Biochemist: The target is the periplasmic component of the Tol biopolymer transport system from Mameliella: MTVSPDGSEIALIARGEVFVMSTRTGATRRVTSTPTLERYVSWSPDGRSLAYASERNGTWDIVEARLTRDADTGLSGAVPVEERILVGTAEDEFSPVYAPDGGRIAYFRNRTELRVRHRGRNFGDRPARKRVQFLL

The starting binder is a nanobody: QVQLAETGGGLVQPGGARTLSCAASESNINIIFWGWYRQAPGKPRELVAEIFLGGLTVYGDSLKGRFTISRDNAANTVNLQMNNLAPEDTALYYCNANILGRRQLYDYWGQGTQVTVSS

Where do they meet?

Structural biologist: All structures and outcomes here are computed, not measured. Numbering runs sequentially along each chain, without an antibody scheme. The target offers hydrophobic side chains on strands (Ile10, Leu12, Phe19, Met21) and loops (Met1, Val3), alongside polar loop residues such as Asp6, Arg15 and Thr23. All three of the nanobody's binding loops, the CDRs, reach this site.

Biochemist: Taking that nanobody as the baseline, what do Gly54→Glu and Arg103→Phe do?

Structural biologist: The pair is far inferior by the score. In the baseline, Gly54 in CDR2 grazes target Met21, Gly26 and Thr28, while Arg103 in CDR3 rests against target Asp6. The variant cannot be placed reliably, and either replacement could be responsible.

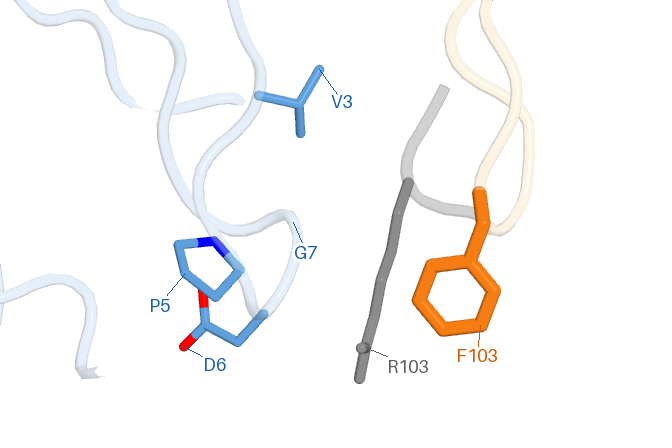
Arg103→Phe overlaid on the baseline pose, with the old side chain gray, the new one orange, and target Val3, Pro5, Asp6 and Gly7 blue. The close-ups each come from a single predicted structure, whose polar contacts are dashed; a bond that most other predictions lack is treated as absent in the text.

Biochemist: And Gly54→Ala alone?

Structural biologist: It is far inferior too, with no dependable pose. Alanine adds only a methyl group, so I infer that the position lacks room or needs a backbone shape that glycine adopts most easily.

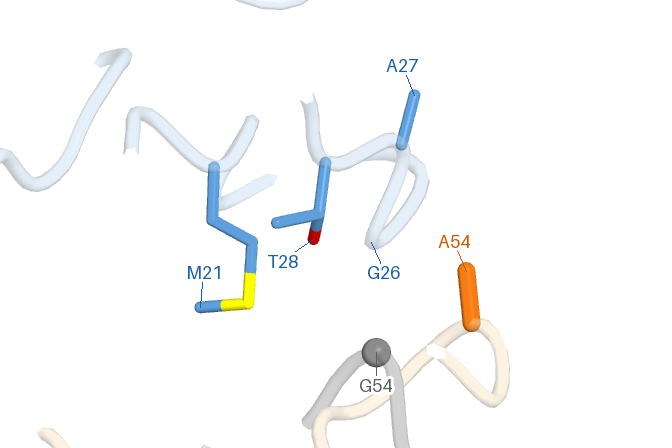
Gly54→Ala near target Met21, Gly26 and Thr28.

Biochemist: What about Leu100→Trp in CDR3?

Structural biologist: By the score, it is much inferior. Leucine fits against target Val3 and Thr23, whereas the tryptophan variant finds no clear placement. Its double ring may be too bulky.

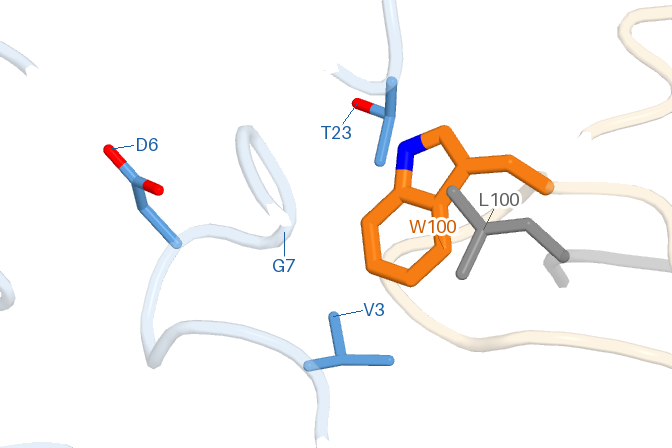
Leu100→Trp with target Val3, Asp6, Gly7 and Thr23.

Biochemist: Asn30→Ala together with Leu105→Ala?

Structural biologist: That step is far inferior. Asn30 in CDR1 hydrogen-bonds to the backbone of target Thr23, and Leu105 in CDR3 covers target Met1, Val3 and Ile10. Alanine offers neither the amide nor the hydrophobic reach, and the pose becomes uncertain, though I cannot separate the two effects.

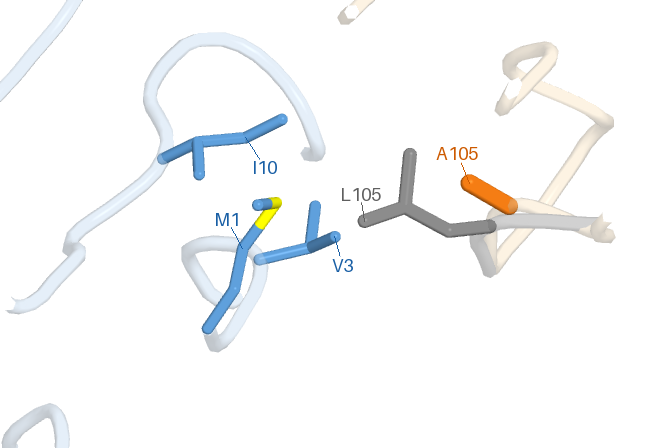
Leu105→Ala overlaid on the baseline pose, with target Met1, Val3 and Ile10.

Biochemist: How does Gly54→Tyr fare?

Structural biologist: Far inferior by the score, without a trustworthy pose. A large ring fares as the small methyl does, suggesting that losing glycine is itself the trouble.

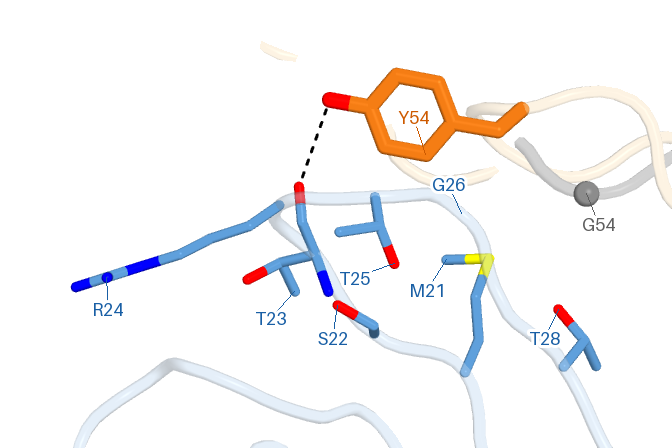
Gly54→Tyr beside target Met21 through Gly26, and Thr28.

Biochemist: What of Leu56→Met with Gly101→Arg?

Structural biologist: This pair is superior by the score, and both replacements enter the baseline. In CDR2, Met56 lies against target Phe19 as leucine does, and its flexible, sulfur-bearing chain may suit the ring better. Position 101 in CDR3 makes no lasting target contact before or after, but nearby Arg103 gains one with target Gly7. Either replacement could supply the benefit.

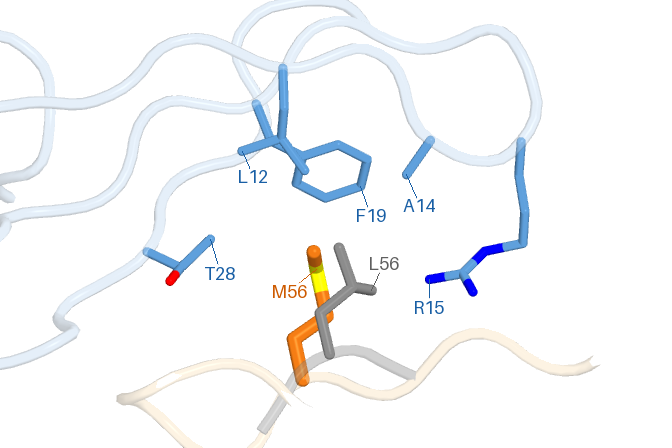
Leu56→Met with target Leu12, Arg15 and Phe19.

Biochemist: And Leu53→Phe with Gly54→Leu?

Structural biologist: The result is much inferior to the new baseline. There, Leu53 in CDR2 sits against target Met21, Thr25 and Gly26; the variant has no reliable arrangement. Losing Gly54 could suffice, so this says little about phenylalanine.

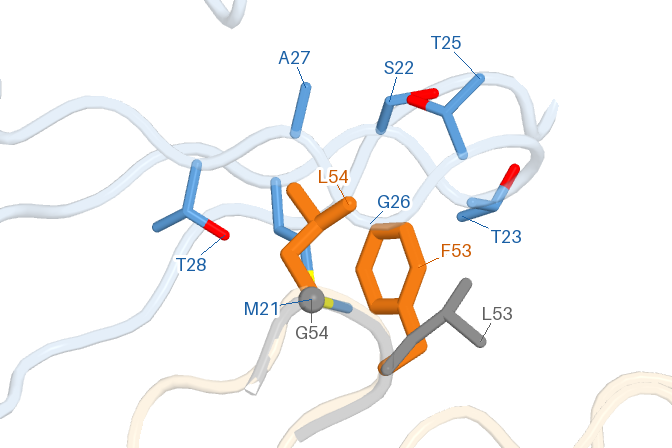
Leu53→Phe and Gly54→Leu overlaid on the baseline pose, near target Met21, Thr25 and Gly26.

Biochemist: What happens with Asn30→Tyr?

Structural biologist: It is inferior by the score. Tyrosine keeps the hydrogen bond to target Thr23's backbone and adds one to target Arg24's, while binder Arg103 gains one to target Asp6's. Binder Leu53, however, loses target Thr25. These contacts don't clearly explain the decline, and extra hydrogen bonds need not improve predicted binding.

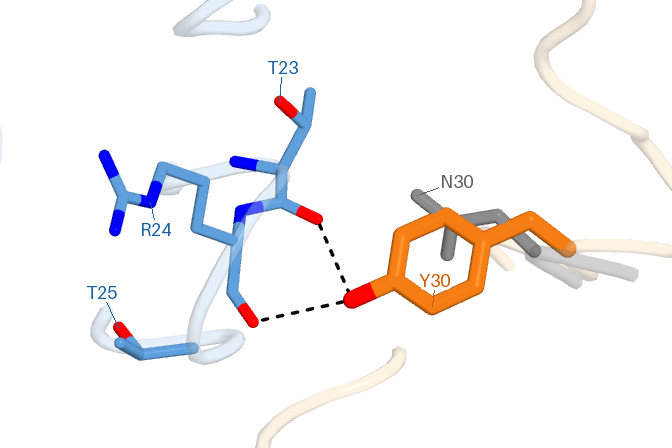
Asn30→Tyr beside target Thr23, Arg24 and Thr25.

Biochemist: Leu53→Pro plus Arg103→Lys?

Structural biologist: Far inferior, with no convincing pose. Proline restricts the backbone and gives up leucine's reach toward target Met21. Lysine keeps the charge but lacks arginine's flat, branched tip near target Asp6 and Gly7. Either might matter.

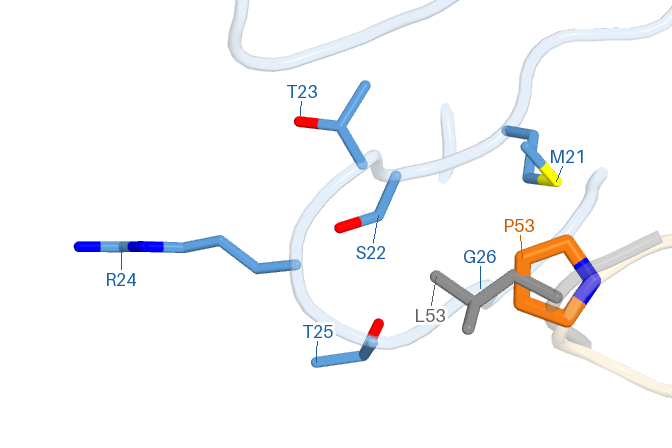
Leu53→Pro overlaid on the baseline pose, with target Met21 through Gly26.

Biochemist: How about Met56→Tyr and Arg103→Phe?

Structural biologist: By the score, they are far inferior. A rigid ring replaces the methionine against target Phe19, and the positive charge beside target Asp6 disappears. Both are plausible costs, but the pose is too uncertain to tell.

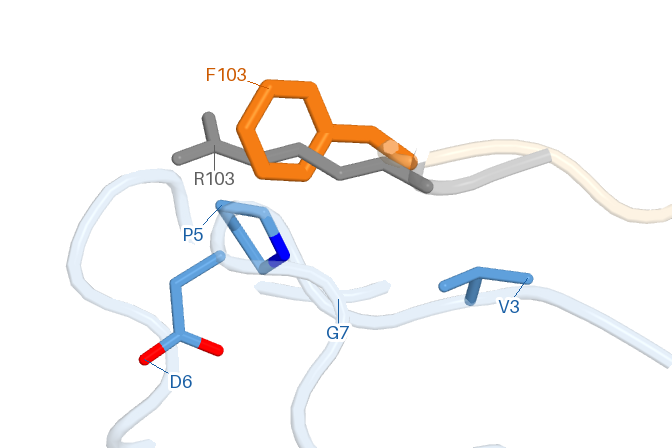
Arg103→Phe with target Val3, Pro5, Asp6 and Gly7.

Biochemist: And Phe33→Tyr with Phe52→Tyr?

Structural biologist: This step is far superior by the score and becomes the baseline. Each ring gains a hydroxyl. Tyr33 in CDR1 stays on target Met1, and Tyr52 in CDR2 keeps target Met1 and Leu12 but loses Met21. Binder Asn98 now meets target Met1, while binder Leu53 trades target Thr25 for Thr23. No new hydrogen bond to the target appears, so the pair may improve the fit around Met1.

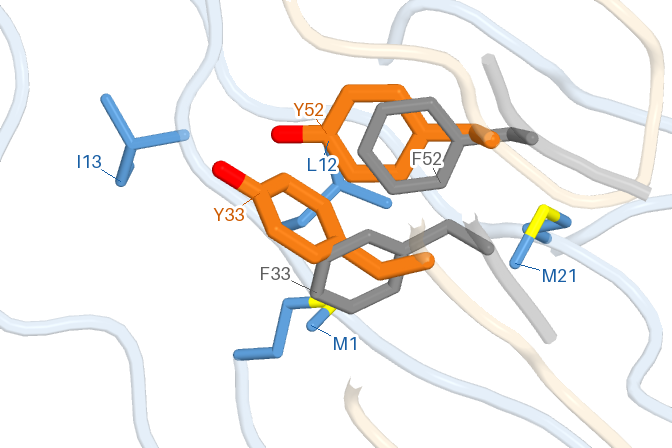
Phe33→Tyr and Phe52→Tyr with target Met1, Leu12 and Met21.

Biochemist: What do Leu53→Tyr and Met56→Pro give?

Structural biologist: A much inferior design, with no settled placement. Both replacements alter CDR2's hydrophobic contacts, at target Met21 and Phe19 respectively. Tyrosine may crowd its neighbors, or proline may distort the backbone.

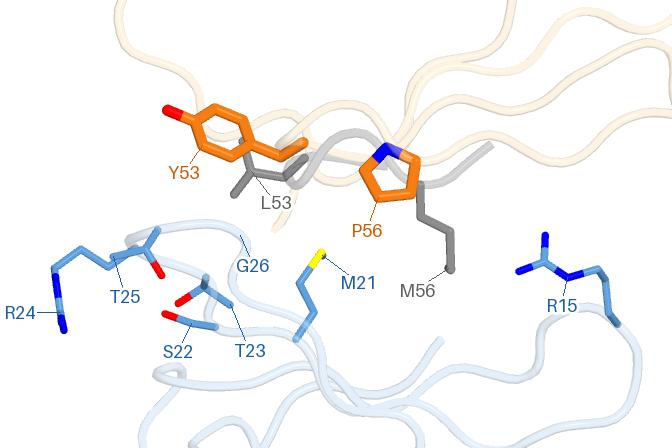
Leu53→Tyr and Met56→Pro overlaid on the baseline pose, with target Arg15 and Met21 through Gly26.

Biochemist: Val58→Ile with Arg103→Asn?

Structural biologist: Together they are inferior by the score. Val58 in CDR2 nestles against target Arg15, whereas isoleucine only brushes it and Ala14. Asn103, shorter and neutral, keeps target Gly7 but loses Asp6. Binder Tyr52 and Asn98 also leave target Met1, so the cost may be spread across the site.

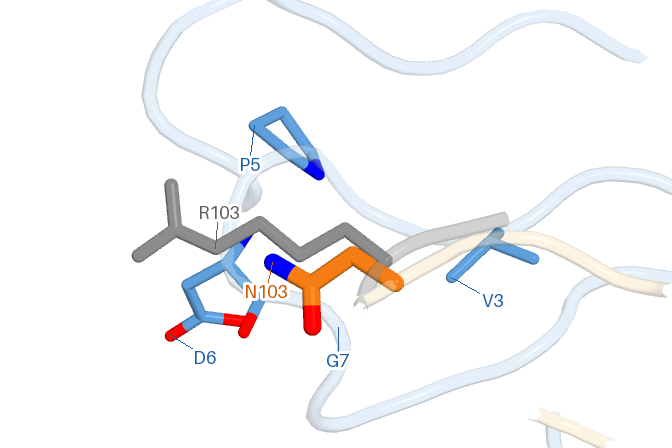
Arg103→Asn near target Pro5, Asp6 and Gly7.

Biochemist: What about Tyr33→Asp and Leu100→Ile?

Structural biologist: That variant is inferior. Asp33 hardly reaches target Met1, which binder Tyr52 also loses, although binder Ile32 picks it up and Arg103 bonds to target Asp6's backbone. Ile100 retains target Val3 and Thr23. I suspect the missing ring, but this step doesn't isolate it.

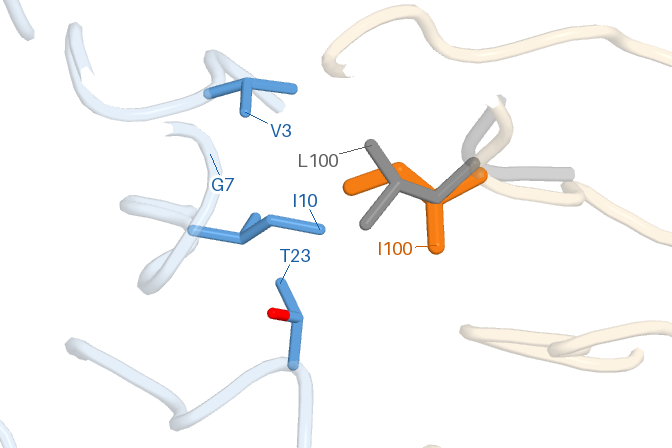
Leu100→Ile with target Val3, Ile10 and Thr23.

Biochemist: And Val58→Glu with Leu105→Phe?

Structural biologist: Inferior by the score. Despite their opposite charges, Glu58 only skims target Arg15. Phe105 keeps target Met1 and Ile10 but loses Val3. On the binder, Tyr52 and Asn98 also lose target Met1, and Ile32 swaps target Thr23 for Met1. The pair seems to disturb the hydrophobic fit.

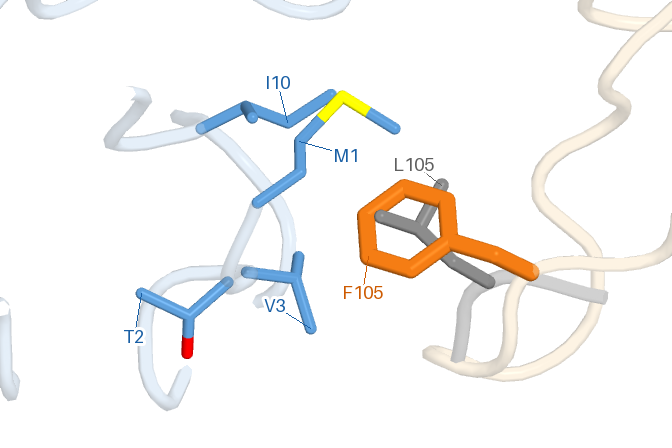
Leu105→Phe with target Met1, Val3 and Ile10.

Biochemist: What does the reversal Tyr52→Phe do?

Structural biologist: It is about level by the score, so the baseline keeps Tyr52. Either ring contacts target Met1 and Leu12. This hydroxyl looks dispensable, pointing to Phe33→Tyr as the main source of the earlier gain.

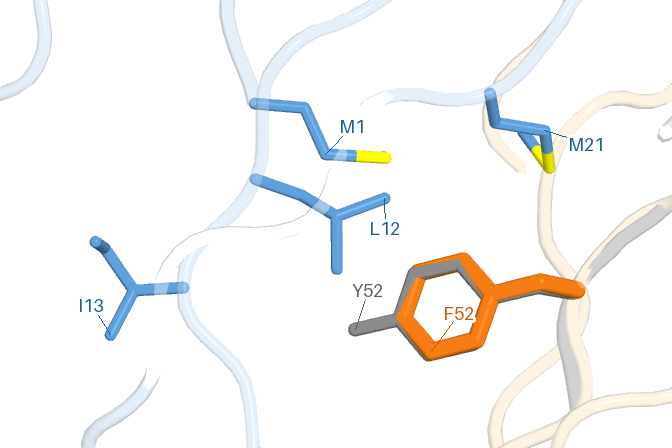
Tyr52→Phe with target Met1, Leu12 and Met21.

Biochemist: How does Ile32→Val in CDR1 fare?

Structural biologist: It is superior by the score and joins the baseline. Isoleucine touches target Ile10 and Thr23; valine, one carbon smaller, keeps only Ile10. The contacts don't explain the gain, though relief of crowding is possible.

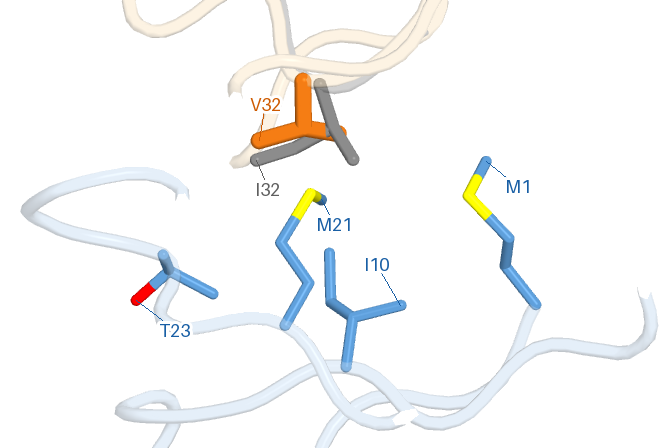
Ile32→Val with target Met1, Ile10, Met21 and Thr23.

Biochemist: And Leu100→Phe with Leu105→Pro?

Structural biologist: Far inferior, and no reliable pose emerges. Between them, the leucines cover target Met1, Val3, Ile10 and Thr23. A ring at 100 may be too large, as tryptophan suggests, or proline may bend CDR3 unfavorably.

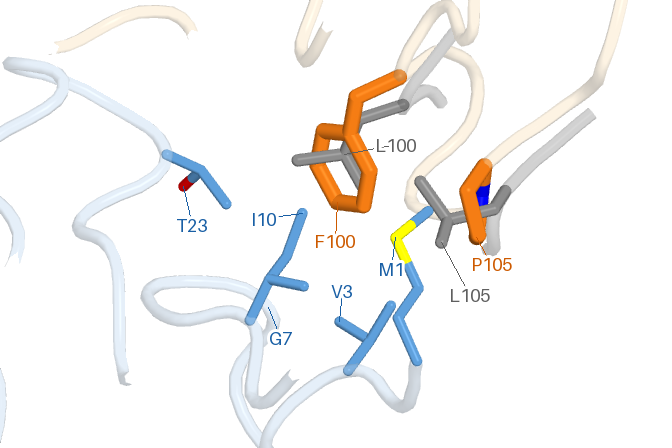
Leu100→Phe and Leu105→Pro with target Met1, Val3, Ile10 and Thr23.

Biochemist: Which design is best overall?

Structural biologist: The one carrying Ile32→Val, Phe33→Tyr, Phe52→Tyr, Leu56→Met and Gly101→Arg. It is far superior to the start by the score, with a confidently predicted interface: QVQLAETGGGLVQPGGARTLSCAASESNINIVYWGWYRQAPGKPRELVAEIYLGGMTVYGDSLKGRFTISRDNAANTVNLQMNNLAPEDTALYYCNANILRRRQLYDYWGQGTQVTVSS

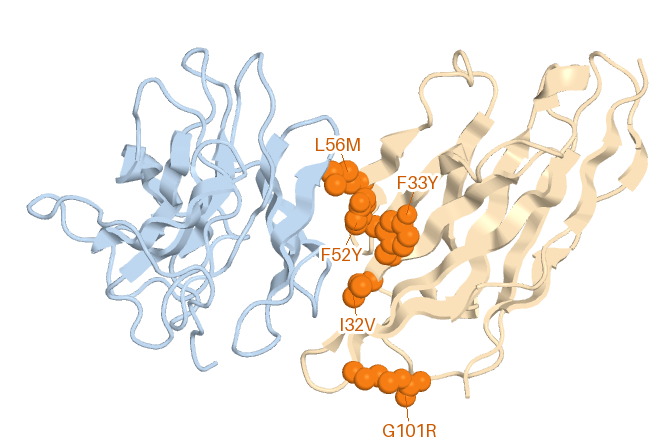
The whole final complex, with the target pale blue, the binder pale orange and side chains that differ from the start as orange spheres.

Biochemist: So what does this target want from a binder?

Structural biologist: The predictions favor a closely fitted hydrophobic surface. Binder Tyr33 and either tyrosine or phenylalanine at 52 surround target Met1, joined by Asn98. Small Val32 meets target Ile10, Leu53 meets target Met21, Met56 meets target Phe19, and Leu100 and Leu105 share target Val3.

Among the polar residues, they favor Asn30 bonding to target Thr23's backbone, and Thr57's backbone and Val58 engaging target Arg15. Arg103 lies along target Asp6 and Gly7 and, in the best design, bonds to target Pro5's backbone.

The clearest things to avoid, each seen alone, are alanine or tyrosine in place of Gly54, tryptophan at 100 and, less severely, tyrosine at 30. Prolines at 53, 56 or 105, acidic residues at 33 or 58, and replacing Arg103 also look unfavorable, though that evidence comes only from paired replacements.